Engineer: A phenylalanine on a target helix sits ringed by binder side chains. The target is an antitoxin Xre/MbcA/ParS toxin-binding domain-containing protein from Dyella, and its partner is a 94-residue minibinder.

Target sequence: MMAEKSCFEKILVDIRRVDAMRDTLLSEAFSALEIMQSNLASMLLLNVGDRHLAERWMSTHRRAFGGRTAYEMLVDGELDVVWEKVSSEGREFDSIELGS

Starting binder: SLEEEARELLRVFKEFARDNSGVDLGEFLEIFLRILEAFVREGMPPELKLELVRAVRDVMPRDEAVFEEIERLVERGDYEEALRRVREFVRERR

In silico complex, binder last:
């Protein structure tokens, strides 16, 4: 117990802990989405191409959602709006060749 | 060195701030405040304090005016007033 971490290192460790807990919660939430809204979850995974990014996508506060997350939109009954946004992400991704 | 630790903390915090998915705003702002307090207390270079404030401003566009004020205070070296303003802002958002 002789070498205590600096105040900066203590804060850094706390950020890492908060990050890790968030990752777990986001993964659990996405697993629930895969059961409850399987078509939406599948479309998002296809369009984003990475599960970790899809998990974060659903919990990102978005201007298109008036500052709400996609999960908050679903709780509010706005599945069609979320679906439209997820579908447009795929089109933007697939249209990379437009700039060639 | 302590400055090297501060730079690493700032780098990690900037990545944390840019990823707003699932972030509790109150918790985020408390972390911001803890870092700024530590940078002032430990006498970190002015540019680190400015970079920290700018990183938060960049992810809080609806509060840009508040962070511009805080940024100006840090630029002038008025750190105690900058901290008072941040504490006030954090309290308002609880």
């Amino acid at each position: 117990m002789m070498a205590e971490k600096s105040c900066f290192e203590k804060i850094l460790v706390d950020i890492r802990r908060v990050d890790a807990m968030r990752d777990t919660l986001l993964s659990e939430a996405f697993s629930a989405l895969e059961i409850m809204q399987s078509n939406l979850a599948s479309m998002l995974l296809l369009n984003v191409g990475d599960r970790h990014l899809a998990e974060r996508w659903m919990s990102t506060h978005r201007r298109a959602f008036g500052g709400r997350t996609a999960y908050e939109m679903l709780v509010d009954g706005e599945l069609d709006v979320v679906w439209e946004k997820v579908s447009s992400e795929g089109r933007e991704f697939d249209s990379i060749e437009l700039g060639s | 060195s302590l400055e090297e630790e501060a730079r690493e903390l700032l780098r990690v915090f900037k990545e944390f701030a840019r990823d707003n998915s699932g972030v509790d705003l109150g918790e985020f702002l408390e972390i911001f405040l803890r870092i700024l307090e530590a940078f002032v207390r430990e006498g970190m270079p002015p540019e680190l304090k400015l970079e920290l404030v700018r990183a938060v401003r960049d992810v809080m566009p609806r509060d840009e005016a508040v962070f511009e004020e805080i940024e100006r205070l840090v630029e002038r070296g008025d750190y105690e007033e900058a901290l008072r303003r941040v504490r006030e802002f954090v309290r308002e958002r609880r």

Analyst: That residue is target Phe8, which forms a hydrophobic strip with Ile11, Leu12, Ile15 and Val18. The binder's first two helices cover it, and the loop between them reaches target Arg22 and His61. Every structure and binding outcome here is predicted, not measured. Each variant is compared with the parent sequence, the best binder so far.

Engineer: Binder Ala6 and Met44 both touch target Phe8. Should Ala6Val with Met44Phe keep, gain or lose binding?

Analyst: It is likely to lose a great deal, and no reliable pose emerges. The swaps may disturb the fit around Phe8, but their effects can't be separated.

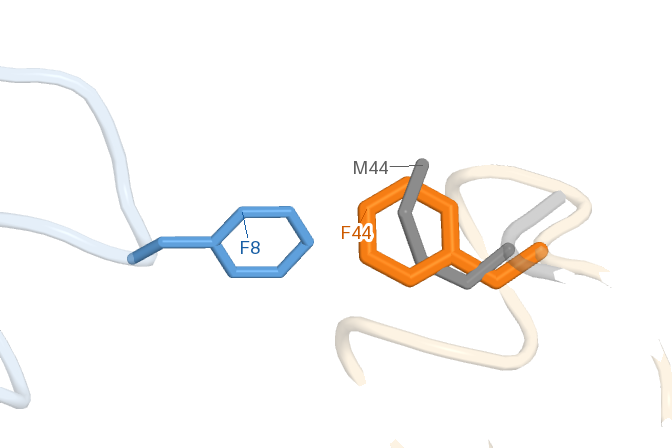
Met44Phe overlaid beside target Phe8, with the old side chain gray, the new one orange and the target blue. In every panel, a dashed line is a polar contact in that particular model; the discussion ignores those that don't recur across predictions.

Engineer: Binder Leu9 contacts target Phe8, Ile11 and Leu12, and binder Phe13 meets target Ile15. Is Leu9Trp with Phe13Leu affinity-enhancing or affinity-reducing?

Analyst: It is expected to be strongly reducing, with no convincing complex. Tryptophan may be too bulky for that central position, while leucine may underfill the other.

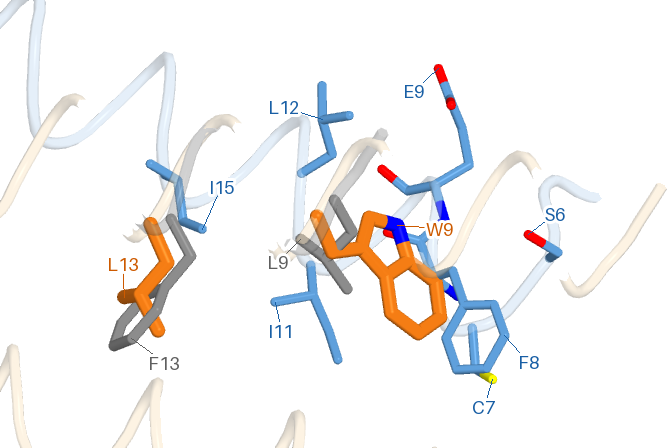
Leu9Trp and Phe13Leu overlaid near target Phe8, Ile11, Leu12 and Ile15.

Engineer: Binder Arg11 lies near the like-charged target Arg16, and Met44 meets target Phe8. Is Arg11Trp with Met44Tyr bad news?

Analyst: Yes, predicted binding suffers and the pose is uncertain. Both aromatics at 44 accompany losses, so flexible methionine may fit better, though neither comes alone.

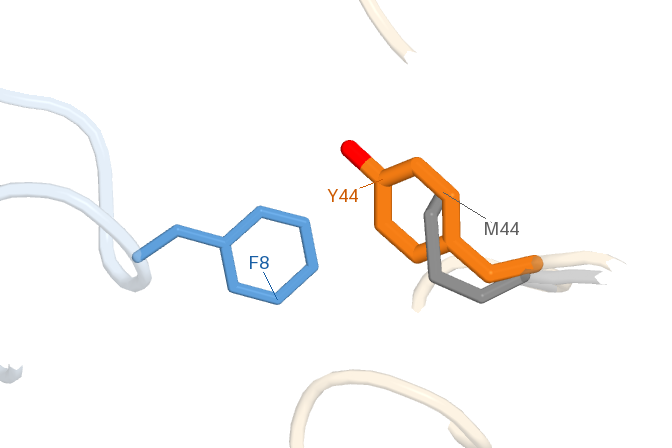
Met44Tyr overlaid beside target Phe8.

Engineer: Binder Ala6 touches target Phe8, while binder Arg34 lies against target Ile11 and salt-bridges target Asp14. What happens with Ala6Leu and Arg34Ile?

Analyst: A large loss is likely, without a dependable pose. Isoleucine cannot form that salt bridge, but this doesn't establish the cause.

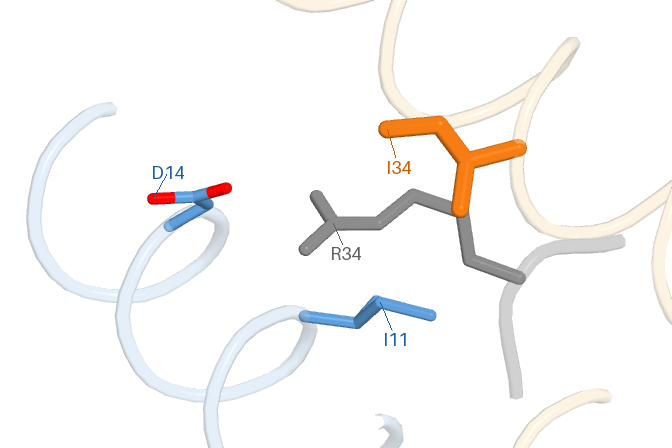
Arg34Ile with target Ile11 and Asp14.

Engineer: Binder Ile31 and Ile35 cover target Ile15 and Ile11, respectively. Do Ile31Val and Ile35Val enhance or reduce affinity?

Analyst: They are expected to reduce it. Both valines keep their partners, and binder Asn20 gains a hydrogen bond to target Asp19, but binder Phe13 leaves Ile15. Shorter side chains probably pack the strip less snugly.

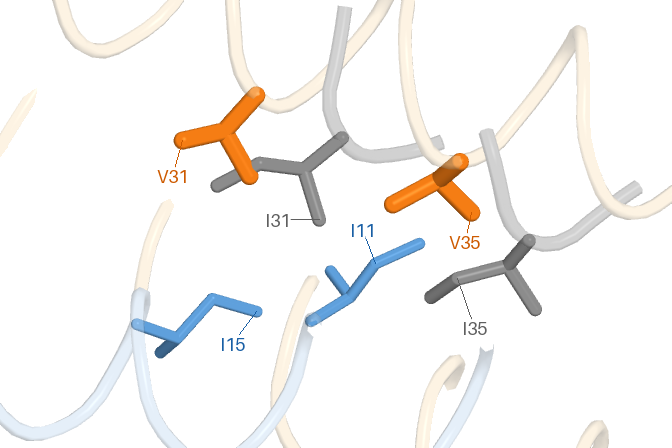
Ile31Val and Ile35Val with target Ile11 and Ile15.

Engineer: Binder Glu8 grazes target Leu12 and Arg16, and Leu9 sits on the strip. Is Glu8Met with Leu9Met bad news?

Analyst: Yes, modelled binding falls. Binder Met9 retains leucine's partners, but Met8 makes no lasting contact. Binder Glu5 loses its hydrogen bond to target Ser6 and Met44 leaves target Phe8, although binder Arg62 gains a bond to target Gly66. The Phe8 end may loosen.

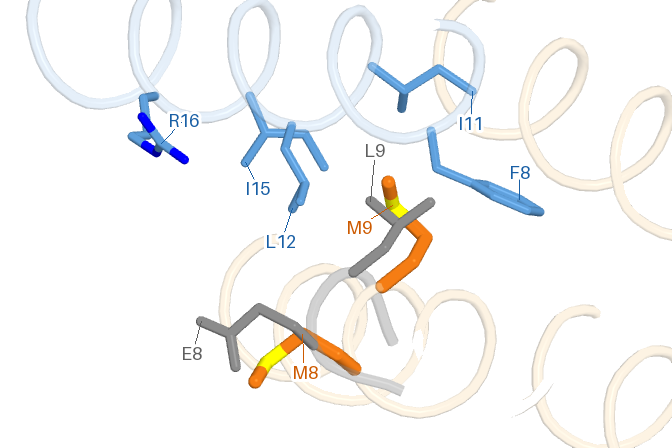
Leu9Met and Glu8Met with target Phe8, Ile11, Leu12, Ile15 and Arg16.

Engineer: Binder Leu2 touches target Phe8, and Arg34 meets target Ile11 and Asp14. Does Leu2Phe with Arg34Val keep, gain or lose binding?

Analyst: It is likely to keep it, and the parent sequence stays. Both hydrophobic contacts survive without the salt bridge. Binder Arg18 and Val59 now reach target His61, and binder Pro61 meets target Gly67. The bridge seems dispensable in this combination.

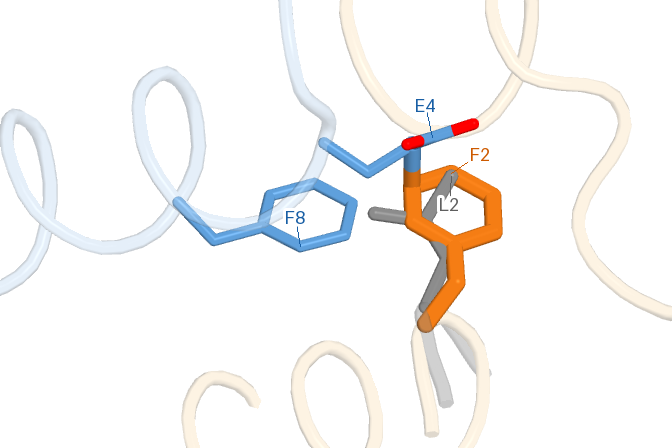
Leu2Phe with target Glu4 and Phe8, the old binder overlaid.

Engineer: Binder Asp19 salt-bridges target Arg22 and Arg56, and binder Glu27 rests on target Val18. Is Asp19Glu with Glu27Val enhancing or reducing?

Analyst: It is expected to be neither, so it isn't adopted. Binder Glu19 keeps both bridges and adds target Thr60, Val27 still meets Val18, and contacts with target His61 grow. Preserving the main interactions may explain the tie.

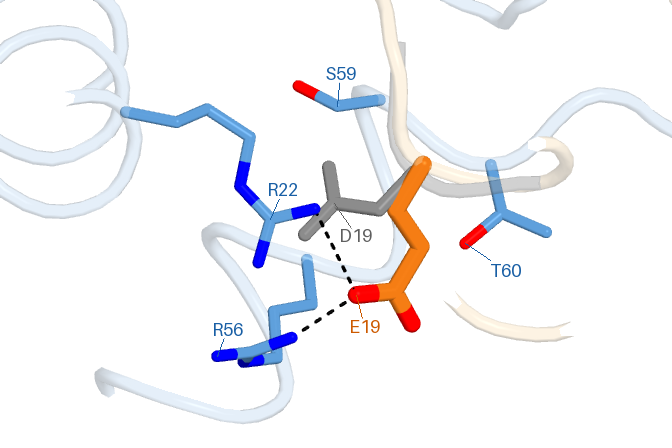
Asp19Glu with target Arg22, Arg56, Ser59 and Thr60, the old binder overlaid.

Engineer: Binder Asn20 hydrogen-bonds to target His61, and Ile35 covers target Ile11. Is Asn20Tyr with Ile35Tyr bad news?

Analyst: Yes, predicted binding drops sharply, leaving no credible pose. A large, partly polar ring at 35 may crowd the helix packing against Ile11, though neither swap is isolated.

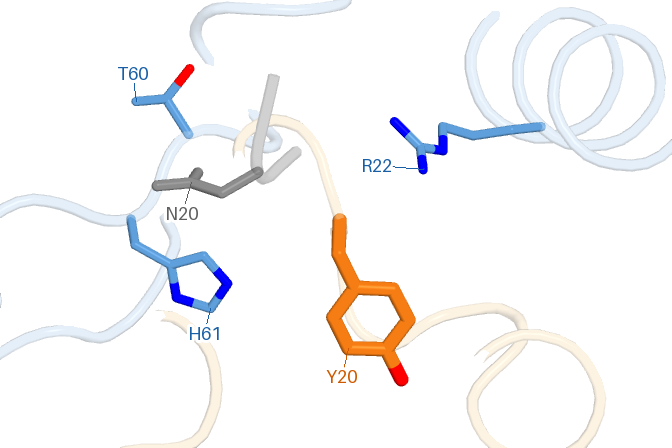
Asn20Tyr with target Arg22, Thr60 and His61.

Engineer: Binder Asp19 ends the first helix, paired with target Arg22 and Arg56. Does Asp19Gly alone keep, gain or lose binding?

Analyst: It is likely to gain, and becomes the parent sequence. Glycine forfeits both salt bridges and only brushes target Ser59. Binder Arg18 gains a backbone hydrogen bond with target His61, Val59 contacts that histidine, and Pro61 meets target Gly67. Glycine's flexibility may help the loop settle, but these contacts also appear with Leu2Phe and Arg34Val, so they aren't a full explanation.

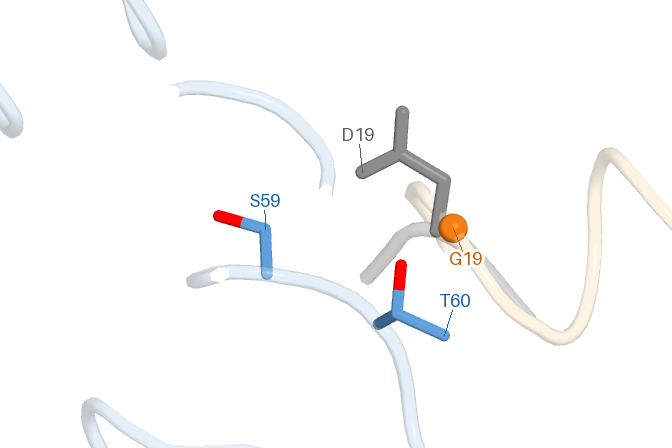
Asp19Gly with target Ser59 and Thr60, the old binder overlaid.

Engineer: Binder Ala17 grazes target His61. Arg18 bonds to its backbone, touches target Thr60 and lies near the like-charged target Arg62. Is Ala17Arg with Arg18Lys enhancing or reducing?

Analyst: It is expected to be reducing. Neither new residue holds a contact, and binder Pro61 leaves target Gly67. Losing the backbone bond, perhaps through added positive charge near Arg62, could be responsible.

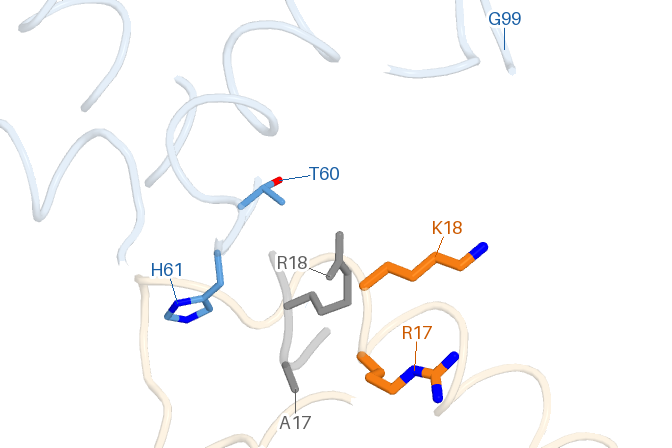
Arg18Lys and Ala17Arg with target Thr60, His61 and Gly99.

Engineer: Binder Ala6 touches target Phe8, and Arg18 meets target Thr60 and His61. Is Ala6Trp with Arg18Leu bad news?

Analyst: No, predicted binding rises, and both swaps join the parent sequence. Binder Trp6 spans target Phe8 and Ile11, while Leu18 keeps the backbone bond without the charge repulsion. Nearby packing shifts, with binder Leu2 and Ala38 leaving Phe8. Either swap could help, and bulk alone seems unlikely to explain the earlier losses involving position 6.

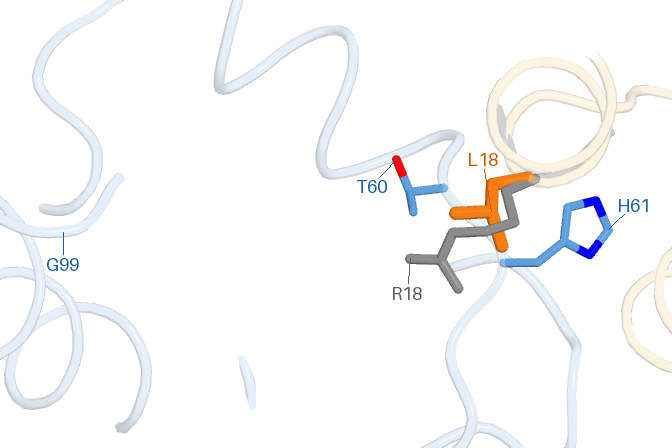
Arg18Leu with target Thr60, His61 and Gly99.

Engineer: Binder Asn20 bonds to target His61, and binder Glu42 sits against the like-charged target Glu4. Does Asn20Asp with Glu42Arg keep, gain or lose binding?

Analyst: It is likely to lose heavily, with no trustworthy pose. Arginine should complement Glu4, but binder Asp20 may bring an unwelcome charge near target Asp19 and Asp23. The cause remains unresolved.

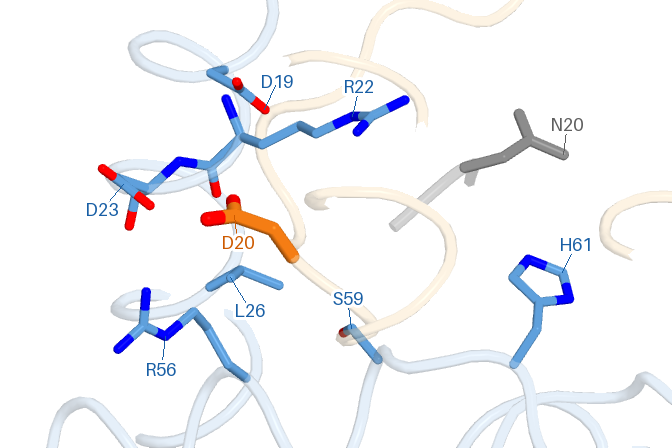
Asn20Asp overlaid near target Asp19, Arg22, Asp23 and His61.

Engineer: Binder Glu5 salt-bridges target Lys5 and touches target Phe8. Is Glu5Phe enhancing or reducing?

Analyst: It is expected to be strongly reducing. The ring still meets Phe8, but the bridge disappears, and binder Asp24 stops packing against target Arg22. This edge position probably needs a polar side chain.

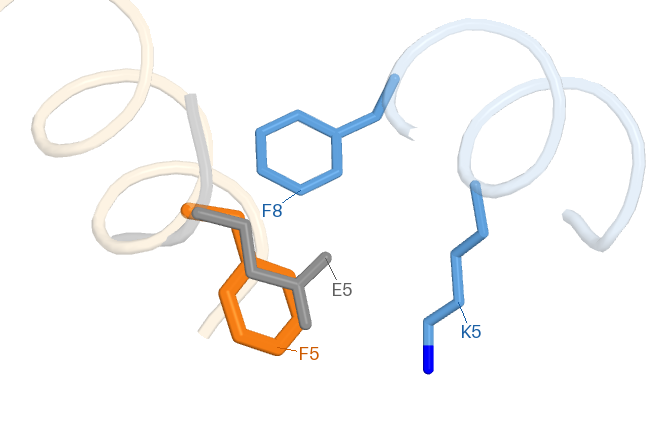
Glu5Phe with target Lys5 and Phe8.

Engineer: Binder Glu27 salt-bridges target Arg17 and touches target Val18, while binder Asp58 skims target Gly67. Is Glu27Arg with Asp58Val bad news?

Analyst: Yes, predicted binding suffers badly, and no firm pose remains. Since valine at 27 is tolerated in an earlier pair, repulsion from Arg17 is a likelier cause than the missing acid. Asp58Val may contribute too.

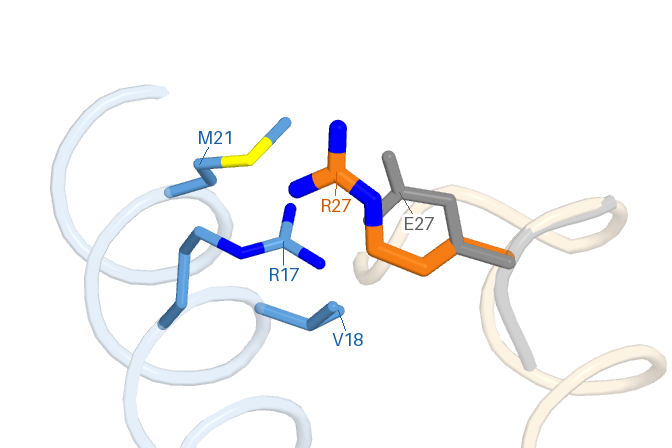
Glu27Arg overlaid near target Arg17, Val18 and Met21.

Engineer: Binder Asn20 has a backbone hydrogen bond to target His61, and binder Gly22 has no regular partner. Does Asn20Tyr with Gly22Ser keep, gain or lose binding?

Analyst: It is likely to gain, and both swaps carry forward. Binder Tyr20 keeps the bond and adds ring packing against His61, while Ser22 stays unengaged, though it could shape the loop. That points to Ile35Tyr in the earlier tyrosine pair, although the parent sequence differs.

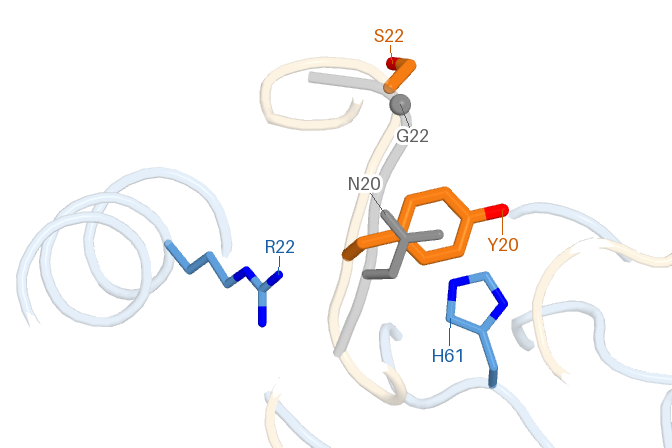
Asn20Tyr and Gly22Ser with target Arg22 and His61.

Engineer: Which design comes out best overall?

Analyst: The one carrying Ala6Trp, Arg18Leu, Asp19Gly, Asn20Tyr and Gly22Ser. It has a confidently modelled interface and far better predicted binding than the start.

Final binder: SLEEEWRELLRVFKEFALGYSSVDLGEFLEIFLRILEAFVREGMPPELKLELVRAVRDVMPRDEAVFEEIERLVERGDYEEALRRVREFVRERR

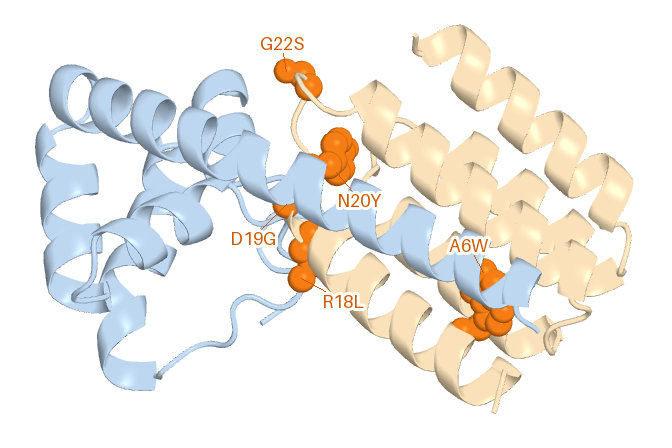
The final complex, with the target pale blue, the binder pale orange and the changed side chains as orange spheres.

Engineer: What does this target want from a binder?

Analyst: The predictions favor close hydrophobic cover of the target strip from Phe8 to Val18, supplied by binder Trp6, Leu9, Val12, Phe16, Ile31 and Ile35. At target His61, they favor backbone hydrogen bonds and aromatic packing, with uncharged Leu18, flexible Gly19 and Tyr20 on the binder. Glutamate suits binder position 5 at the edge, whereas the salt bridges from 19 and 34 appear expendable.

They disfavor phenylalanine at binder position 5. More tentatively, because these swaps come in pairs, they argue against replacing Leu9, shortening Ile31 and Ile35, aromatics at 35 or 44, an acid at 20, and arginine at 17 or 27.